Interviewer: What surface of the target does this binder cover?

Designer: A mostly helical face of a hemerythrin-like domain-containing protein from Rhodopirellula sp. Alanines, leucines and a methionine form a nonpolar patch, bordered by charged residues and tyrosines. The binder, an 85-residue minibinder, lays its first and fourth helices across it. Every structure and outcome here is a computed prediction, with no assay behind it.

Interviewer: The target sequence is: MEAMMAVTTATSTKVLVVNSAFLQEIKDGNPNLADAMQHLHHLCSSNETISQISCELTKVLNTLRMELALQFALEEAYGYVEVCKSHLHDLSEAAQSTRSEHNVLYGAITELAEAAEELQYRGVESEQLRTLIDDTCEFSRQLHHHEQAENDLIDQSFDLR

The starting binder is: MSDEEFVERVAAVISFMERRHPGLLSEDDEDDLFLRALAAAPGKGESPESAVRRLLSSGASSDDLKQLIDRLVRRYYRLQAKASA

This is the structural model for those sequences.
């Protein structure tokens, strides 16, 4: 039994790759993002009072969301490029995966920031705050994993050329 | 990042996102005067970079521009998710 693949008219083929120099420059150029990430990590480990944590968490999540918005937009505008041919084509699946994580991470931070603001305005309940903190800690791990994946992609791109 | 480089990058991001999703900026935006002002720039013959500089000279801070990018990115990703569904 032969497997038949769909035959389509040939079109210009583009692959997504990273411009490692621009992507590295963008990532190195935002100490405010690094500071916000570290502050969030500290809050996830904190044993402070519930009202102090809620207010500070809201501020950090809003700051982080704004810094990620700028960072991700710059990366997509300059760090990820579609080209017709590239010696980096073997890295294209990884580049597509890491770029696609921007939307997921931005959606997640937006939901966390909105949840934190709602807790402040509608009254803080300890179970809801604990859930928010747990979700925030998971987000922090996912964001760090994303950053590591981009760094690995940059390094692999330099190694191939 | 220098102030000049920041302005150039903000303007480039706005242009990039508008090209990917035409109509992302609206002159009728009732809730966002900065986005409305940027949407009006082409009709005045004003480049995105010049429009961003004008916002800064009229009192917008760098944090105001970061918040503006945040709102634009939120719209961009929302539209992108619908297109890929």
């Amino acid at each position: 039994m032969e497997a038949m693949m769909a035959v389509t008219t040939a079109t210009s083929t583009k692959v997504l790759v990273v411009n490692s120099a621009f992507l590295q420059e963008i990532k190195d150029g935002n100490p405010n993002l690094a500071d916000a990430m570290q502050h969030l990590h500290h809050l996830c480990s904190s044993n402070e009072t519930i009202s102090q944590i809620s207010c500070e968490l809201t501020k950090v999540l809003n700051t982080l969301r704004m810094e990620l918005a700028l960072q991700f937009a710059l990366e997509e505008a300059y760090g990820y490029v579609e080209v017709c041919k590239s010696h980096l084509h073997d890295l294209s699946e990884a580049a597509q995966s890491t770029r696609s994580e921007h939307n997921v991470l931005y959606g997640a931070i937006t939901e966390l920031a909105e949840a934190a603001e709602e807790l402040q305005y509608r009254g803080v309940e300890s179970e809801q705050l604990r859930t928010l903190i747990d979700d925030t800690c998971e987000f922090s791990r996912q964001l760090h994993h994303h950053e590591q994946a981009e760094n690995d992609l940059i390094d692999q791109s330099f190694d191939l050329r | 990042m220098s102030d000049e480089e920041f302005v150039e990058r903000v303007a480039a991001v706005i242009s990039f996102m508008e090209r990917r999703h035409p109509g992302l900026l609206s002159e009728d935006d009732e809730d966002d005067l900065f986005l409305r002002a940027l949407a009006a720039a082409p009709g005045k013959g004003e480049s995105p970079e010049s429009a961003v500089r004008r916002l800064l000279s009229s009192g917008a801070s760098s944090d105001d521009l970061k918040q503006l990018i945040d709102r634009l990115v939120r719209r961009y990703y929302r539209l992108q998710a619908k297109a890929s569904a």

Round one makes the binder changes Val13→Leu/Lys66→Leu. What happens?

Designer: The design ranks far lower, with no reliable pose. Binder Val13 originally rests on target Ala73 and Leu74, while Lys66 forms a salt bridge with target Glu67. Leucine may crowd the first site and cannot make that bridge, but either change could be responsible.

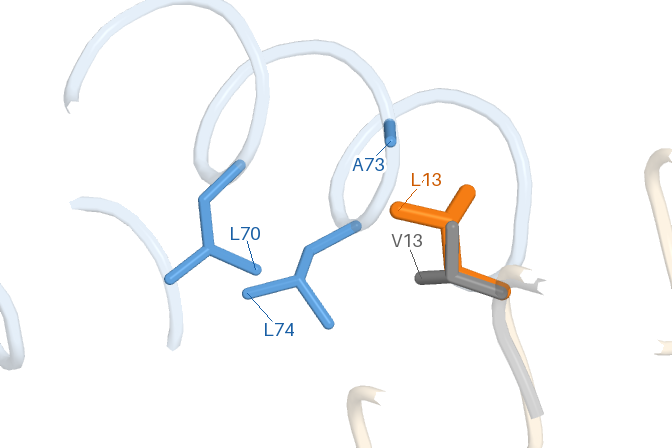
Val13→Leu overlaid on the earlier pose near target Leu70, Ala73 and Leu74, with the old side chain gray, the new one orange and target residues blue. The close-ups each come from a single predicted structure, whose polar contacts are dashed; only those that persist from model to model count as bonds in the text.

Interviewer: What about Val73→Asn, on the binder's fourth helix?

Designer: The modelled interface deteriorates. Asparagine touches target Ala69 and Tyr106 as valine does, but binder Met17 and Asp70 lose some packing. A polar amide is probably a poor match for these largely nonpolar neighbours.

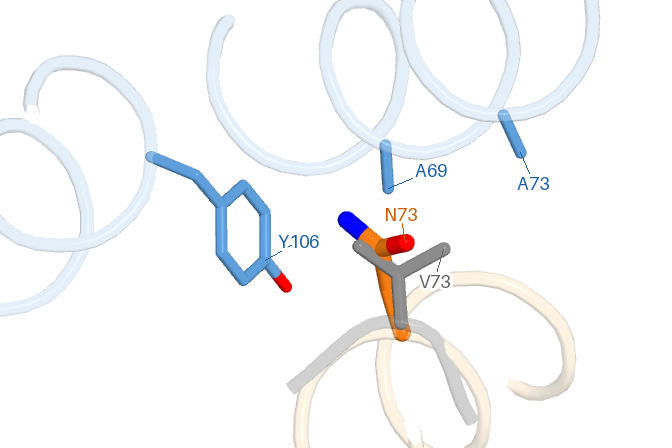
Val73→Asn with target Ala69, Ala73 and Tyr106.

Interviewer: How does Val13→Ala/Tyr77→Leu fare?

Designer: It ranks much lower, and the binder has no dependable placement. In the working design, still the starting sequence, Tyr77 hydrogen-bonds to target Glu76 and lies against His102, Asn103 and Tyr106. Leucine lacks both ring and hydroxyl, while alanine at 13 offers less to target Leu74. Both helices may lose support.

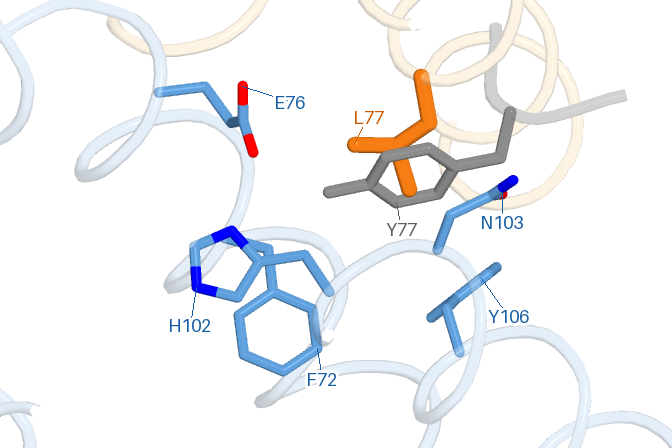
Tyr77→Leu with target Glu76, His102, Asn103 and Tyr106.

Interviewer: Round four is Glu5→Ile/Phe16→Ile, both on the first helix.

Designer: The modelled interface deteriorates sharply, leaving no trustworthy pose. Removing binder Glu5 should ease repulsion from target Glu25, but the design also gives up Phe16's ring, which covers target Glu76 and Ala77. Branched isoleucine may fit there poorly, though the pair cannot establish that.

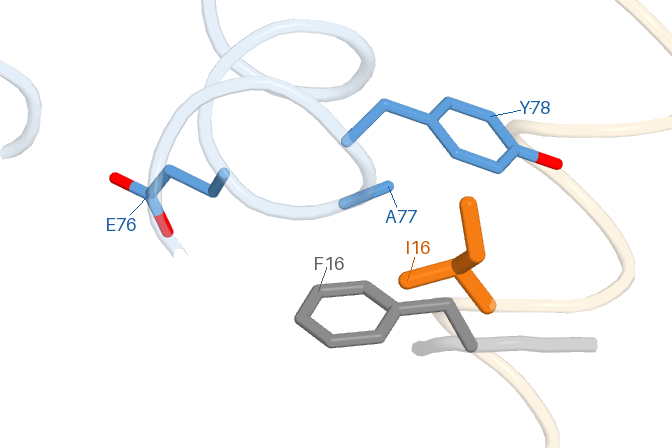
Phe16→Ile with target Glu76, Ala77 and Tyr78.

Interviewer: And Ala12→Trp/Lys66→His?

Designer: That ranks far lower. Tryptophan sits against target Tyr78, as alanine does, without finding new partners. Histidine only grazes target Met66, Glu67 and Leu70, and the lysine's salt bridge is gone. Binder Gln67 and Asp70 also lose packing, suggesting that the fourth helix sits less snugly.

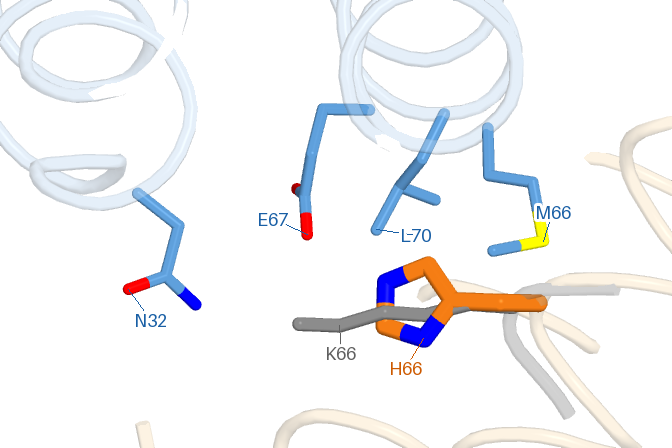
Lys66→His with target Met66, Glu67 and Leu70.

Interviewer: What comes of two lysines, Ala12→Lys/Tyr77→Lys?

Designer: A much lower rank, and no convincing pose. Lysine at 77 could in principle pair with target Glu76, but a flexible chain is unlikely to replace a ring's broad packing. The other lysine puts charge beside target Tyr78, which may also cost something.

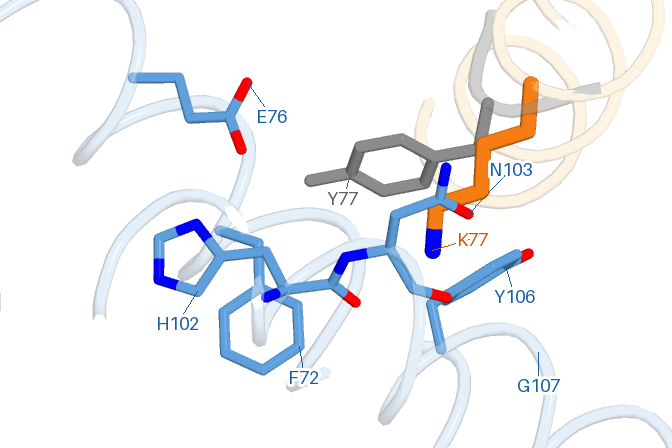
Tyr77→Lys overlaid on the earlier pose near target Glu76, His102, Asn103 and Tyr106.

Interviewer: Round seven is Tyr77→Trp alone.

Designer: The modelled interface deteriorates badly. Tryptophan reaches the same target residues but loses the hydrogen bond to Glu76, and binder Met17 and Asp70 give up contacts. Because this change stands alone, it shows that an aromatic ring is not sufficient. Tyrosine's size and hydroxyl probably both matter.

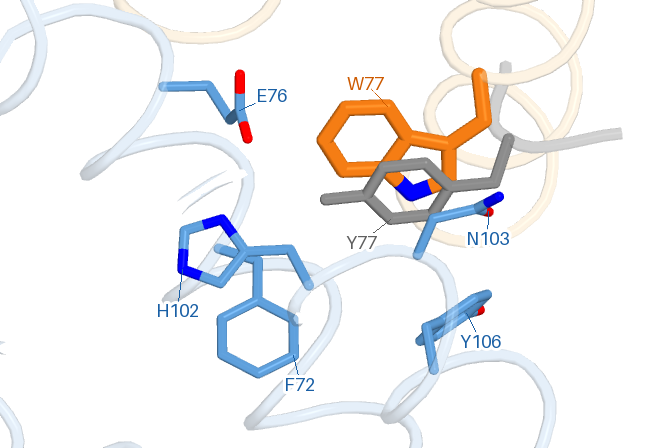
Tyr77→Trp with target Glu76, His102, Asn103 and Tyr106.

Interviewer: How about Val73→Leu/Tyr77→Ile?

Designer: This design ranks far lower too, and its position on the target is unresolved. Isoleucine cannot hydrogen-bond to target Glu76, and leucine adds bulk where valine meets target Ala69 and Tyr106. Losing the tyrosine may be explanation enough, so leucine's effect remains unknown.

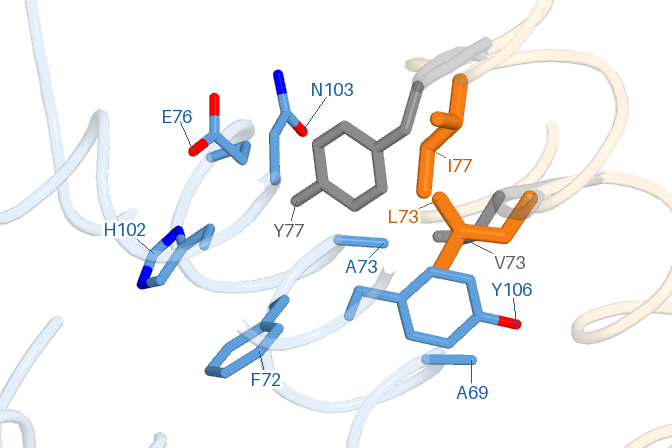
Val73→Leu/Tyr77→Ile with target Ala69, Glu76, Asn103 and Tyr106.

Interviewer: What does Phe16→His do?

Designer: The modelled interface improves, and this becomes the working design. Histidine keeps phenylalanine's packing on target Glu76 and Ala77 and adds a hydrogen bond to the Glu76 backbone. Binder Lys66 also gains contact with target Met66. A compact, polar ring seems to suit this edge of the nonpolar patch.

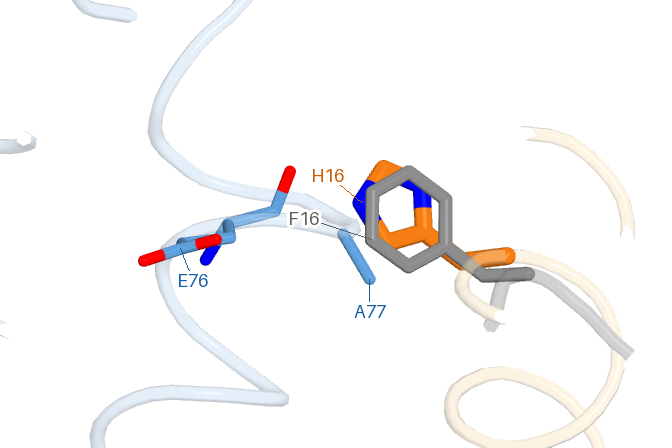
Phe16→His with target Glu76 and Ala77.

Interviewer: Round ten brings Ile69→Val/Val73→Gly.

Designer: It ranks higher, and both changes carry forward. Valine at 69 keeps isoleucine's contact with target Leu70 and adds Met66, while glycine merely brushes target Ala69 and Tyr106. Elsewhere, binder Met1 reaches target Asn30, Phe6 meets Leu70, and Arg9 hydrogen-bonds to the backbone of target Ile26. The salt bridges from binder Arg9 to target Glu25 and from binder Lys66 to target Glu67 disappear. Smaller side chains may let the helices settle differently, but neither change can take sole credit.

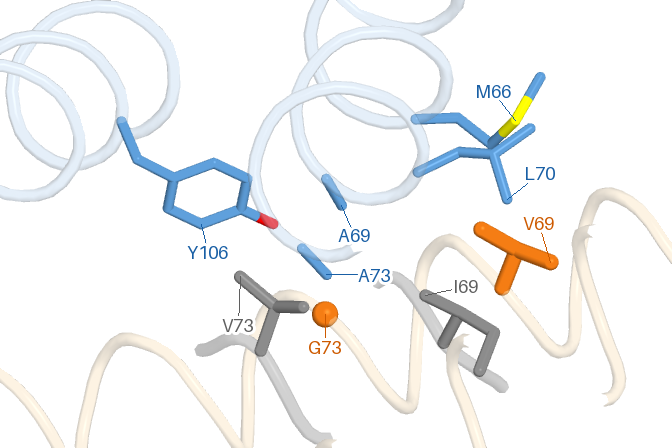
Ile69→Val/Val73→Gly with target Met66, Ala69, Leu70 and Tyr106.

Interviewer: On that design, what about Val13→Leu/Arg74→Phe?

Designer: The rank falls steeply, and no reliable pose emerges. Binder Val13 now nestles among target Leu70, Ala73 and Leu74, where leucine may be too large. Binder Arg74 lies against target Arg65 and Tyr106, with a backbone hydrogen bond to the latter. Phenylalanine removes the like-charge pairing with Arg65, but any benefit is invisible here.

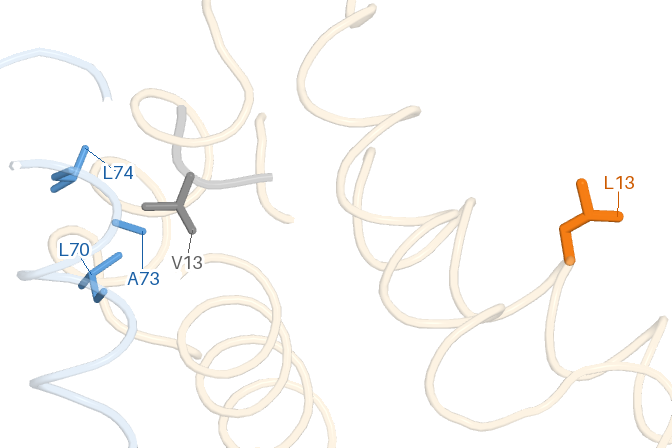
Val13→Leu overlaid on the earlier pose near target Leu70, Ala73 and Leu74.

Interviewer: And Val69→Arg/Asp70→Phe?

Designer: The modelled interface deteriorates severely, with no credible placement. Arginine brings a long, charged chain to where valine meets target Met66 and Leu70. Phenylalanine cannot keep aspartate's salt bridge to target Arg65. Both look mismatched, putting charge on a nonpolar site and a nonpolar ring beside a charge.

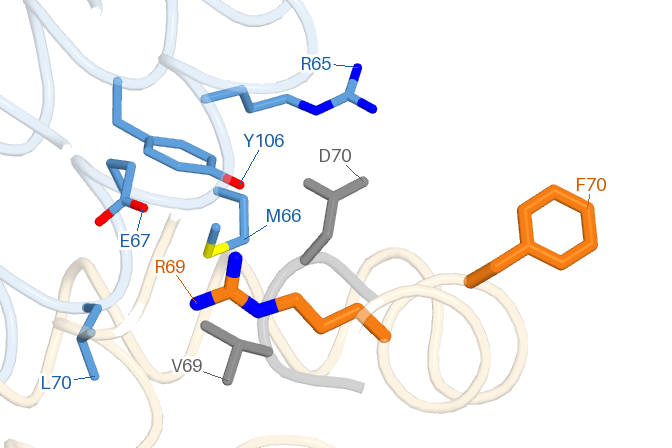
Val69→Arg/Asp70→Phe overlaid on the earlier pose near target Arg65, Met66 and Leu70.

Interviewer: Round thirteen is Arg9→Glu/Lys66→Leu.

Designer: It ranks much lower and lacks a settled pose. Binder Arg9 hydrogen-bonds to the target Ile26 backbone and rests on Gly29 and Leu74. Glutamate is shorter, cannot donate that bond, and may be repelled by target Glu25. Lys66 now contacts only target Met66, so a lost salt bridge cannot be the explanation, though leucine could still contribute.

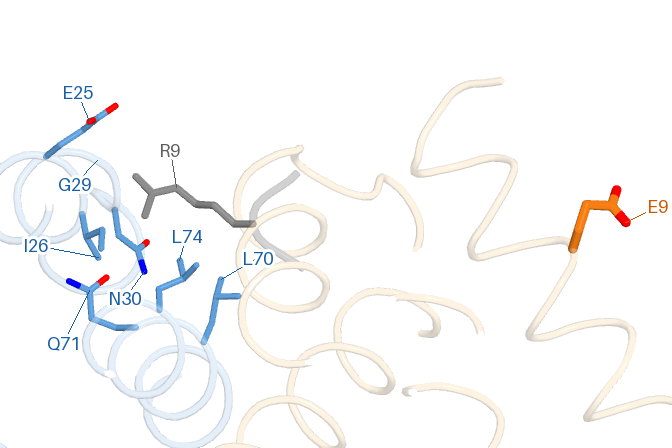
Arg9→Glu overlaid on the earlier pose near target Glu25, Ile26, Gly29 and Leu74.

Interviewer: What happens with His16→Tyr/Met17→Tyr?

Designer: The modelled interface deteriorates greatly. Tyr16 hydrogen-bonds to target Glu76, and Tyr17 rests on target Ala73, which methionine hardly reaches. Binder Lys66 even regains its salt bridge. However, binder Met1, Phe6 and Arg9 lose the contacts they acquired in round ten. The larger rings may shift the first helix, gaining locally at the expense of its far end.

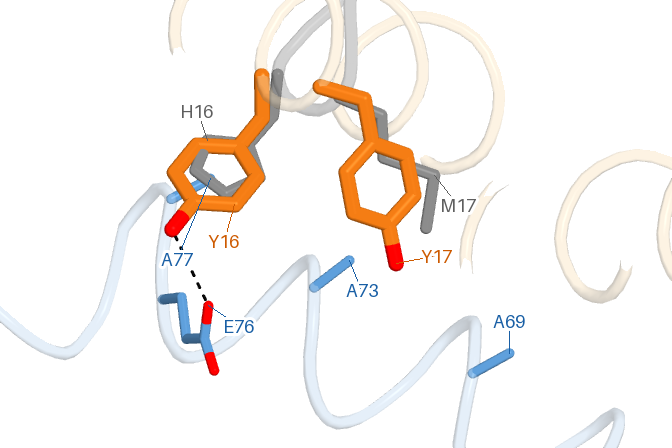
His16→Tyr/Met17→Tyr with target Ala69, Ala73, Glu76 and Ala77.

Interviewer: How does Ala12→Leu/Arg74→Tyr do?

Designer: It ranks far lower, without a dependable pose. Leucine may crowd target Tyr78, which alanine already touches, and tyrosine may not reproduce arginine's fit against target Arg65 and Tyr106. Once again, removing that like-charge pairing fails to rescue a double change.

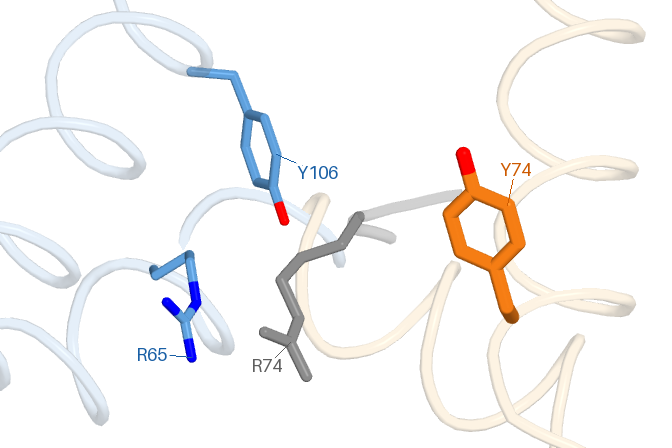
Arg74→Tyr overlaid on the earlier pose near target Arg65 and Tyr106.

Interviewer: And Gln80→Glu/Ala85→Gln?

Designer: The modelled interface improves, and both changes are kept. Binder Gln80 only skims target Glu76 and Asn103, whereas glutamate forms a salt bridge with target Arg99, despite the like charge of nearby Glu76. Position 85, in the binder's tail, makes no lasting contact before or after. The bridge is therefore the likelier cause, although it is not tested alone.

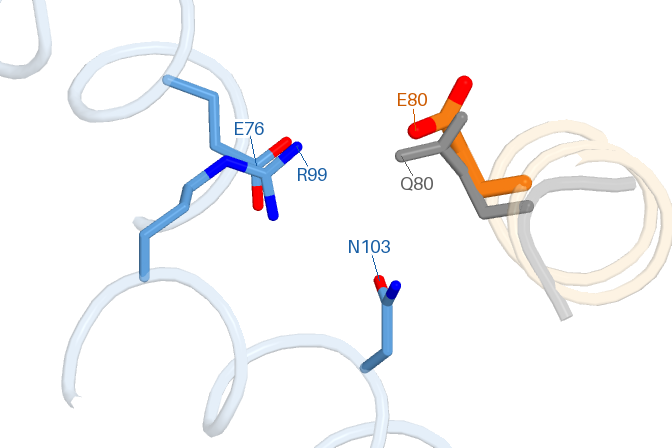
Gln80→Glu with target Glu76, Arg99 and Asn103.

Interviewer: Which design comes out best overall?

Designer: That one, carrying Phe16→His/Ile69→Val/Val73→Gly/Gln80→Glu/Ala85→Gln. It ranks far higher than the start, and its interface is predicted with confidence.

Its sequence is: MSDEEFVERVAAVISHMERRHPGLLSEDDEDDLFLRALAAAPGKGESPESAVRRLLSSGASSDDLKQLVDRLGRRYYRLEAKASQ

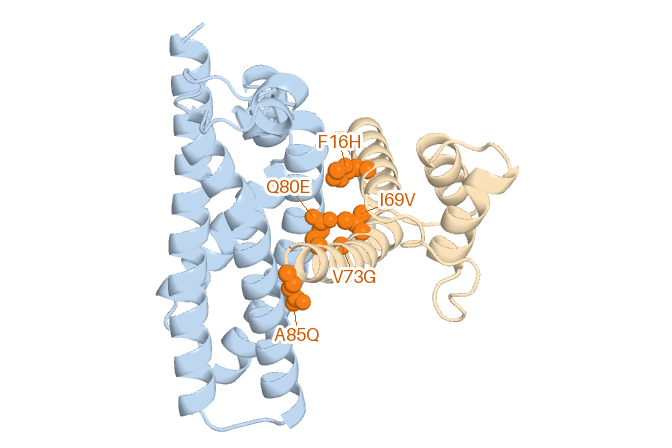
The final complex, with the target pale blue, the binder pale orange and side chains that differ from the start as orange spheres.

Interviewer: So what does this target want from a binder?

Designer: The predictions favor modest side chains over the nonpolar patch, with polar partners around it. On the binder's first helix, that means Val13 against target Leu70, Ala73 and Leu74, Phe6 on Leu70, and Arg9 reaching the Ile26 backbone. Position 16 favors histidine's compact ring, although its backbone hydrogen bond does not persist in the final model.

On the fourth helix, they favor the small Val69 and Gly73 together, Tyr77 hydrogen-bonding to target Glu76, and Arg74 against target Tyr106. Acidic residues at binder positions 70 and 80 pair with target Arg65 and Arg99.

The clearest things to avoid are replacing Tyr77, even with tryptophan, and putting asparagine at 73. Extra bulk at 12, 13 or 17 and replacements for Arg9, Lys66, Asp70 or Arg74 also accompany lower ranks, but only in paired changes, so those warnings are less certain.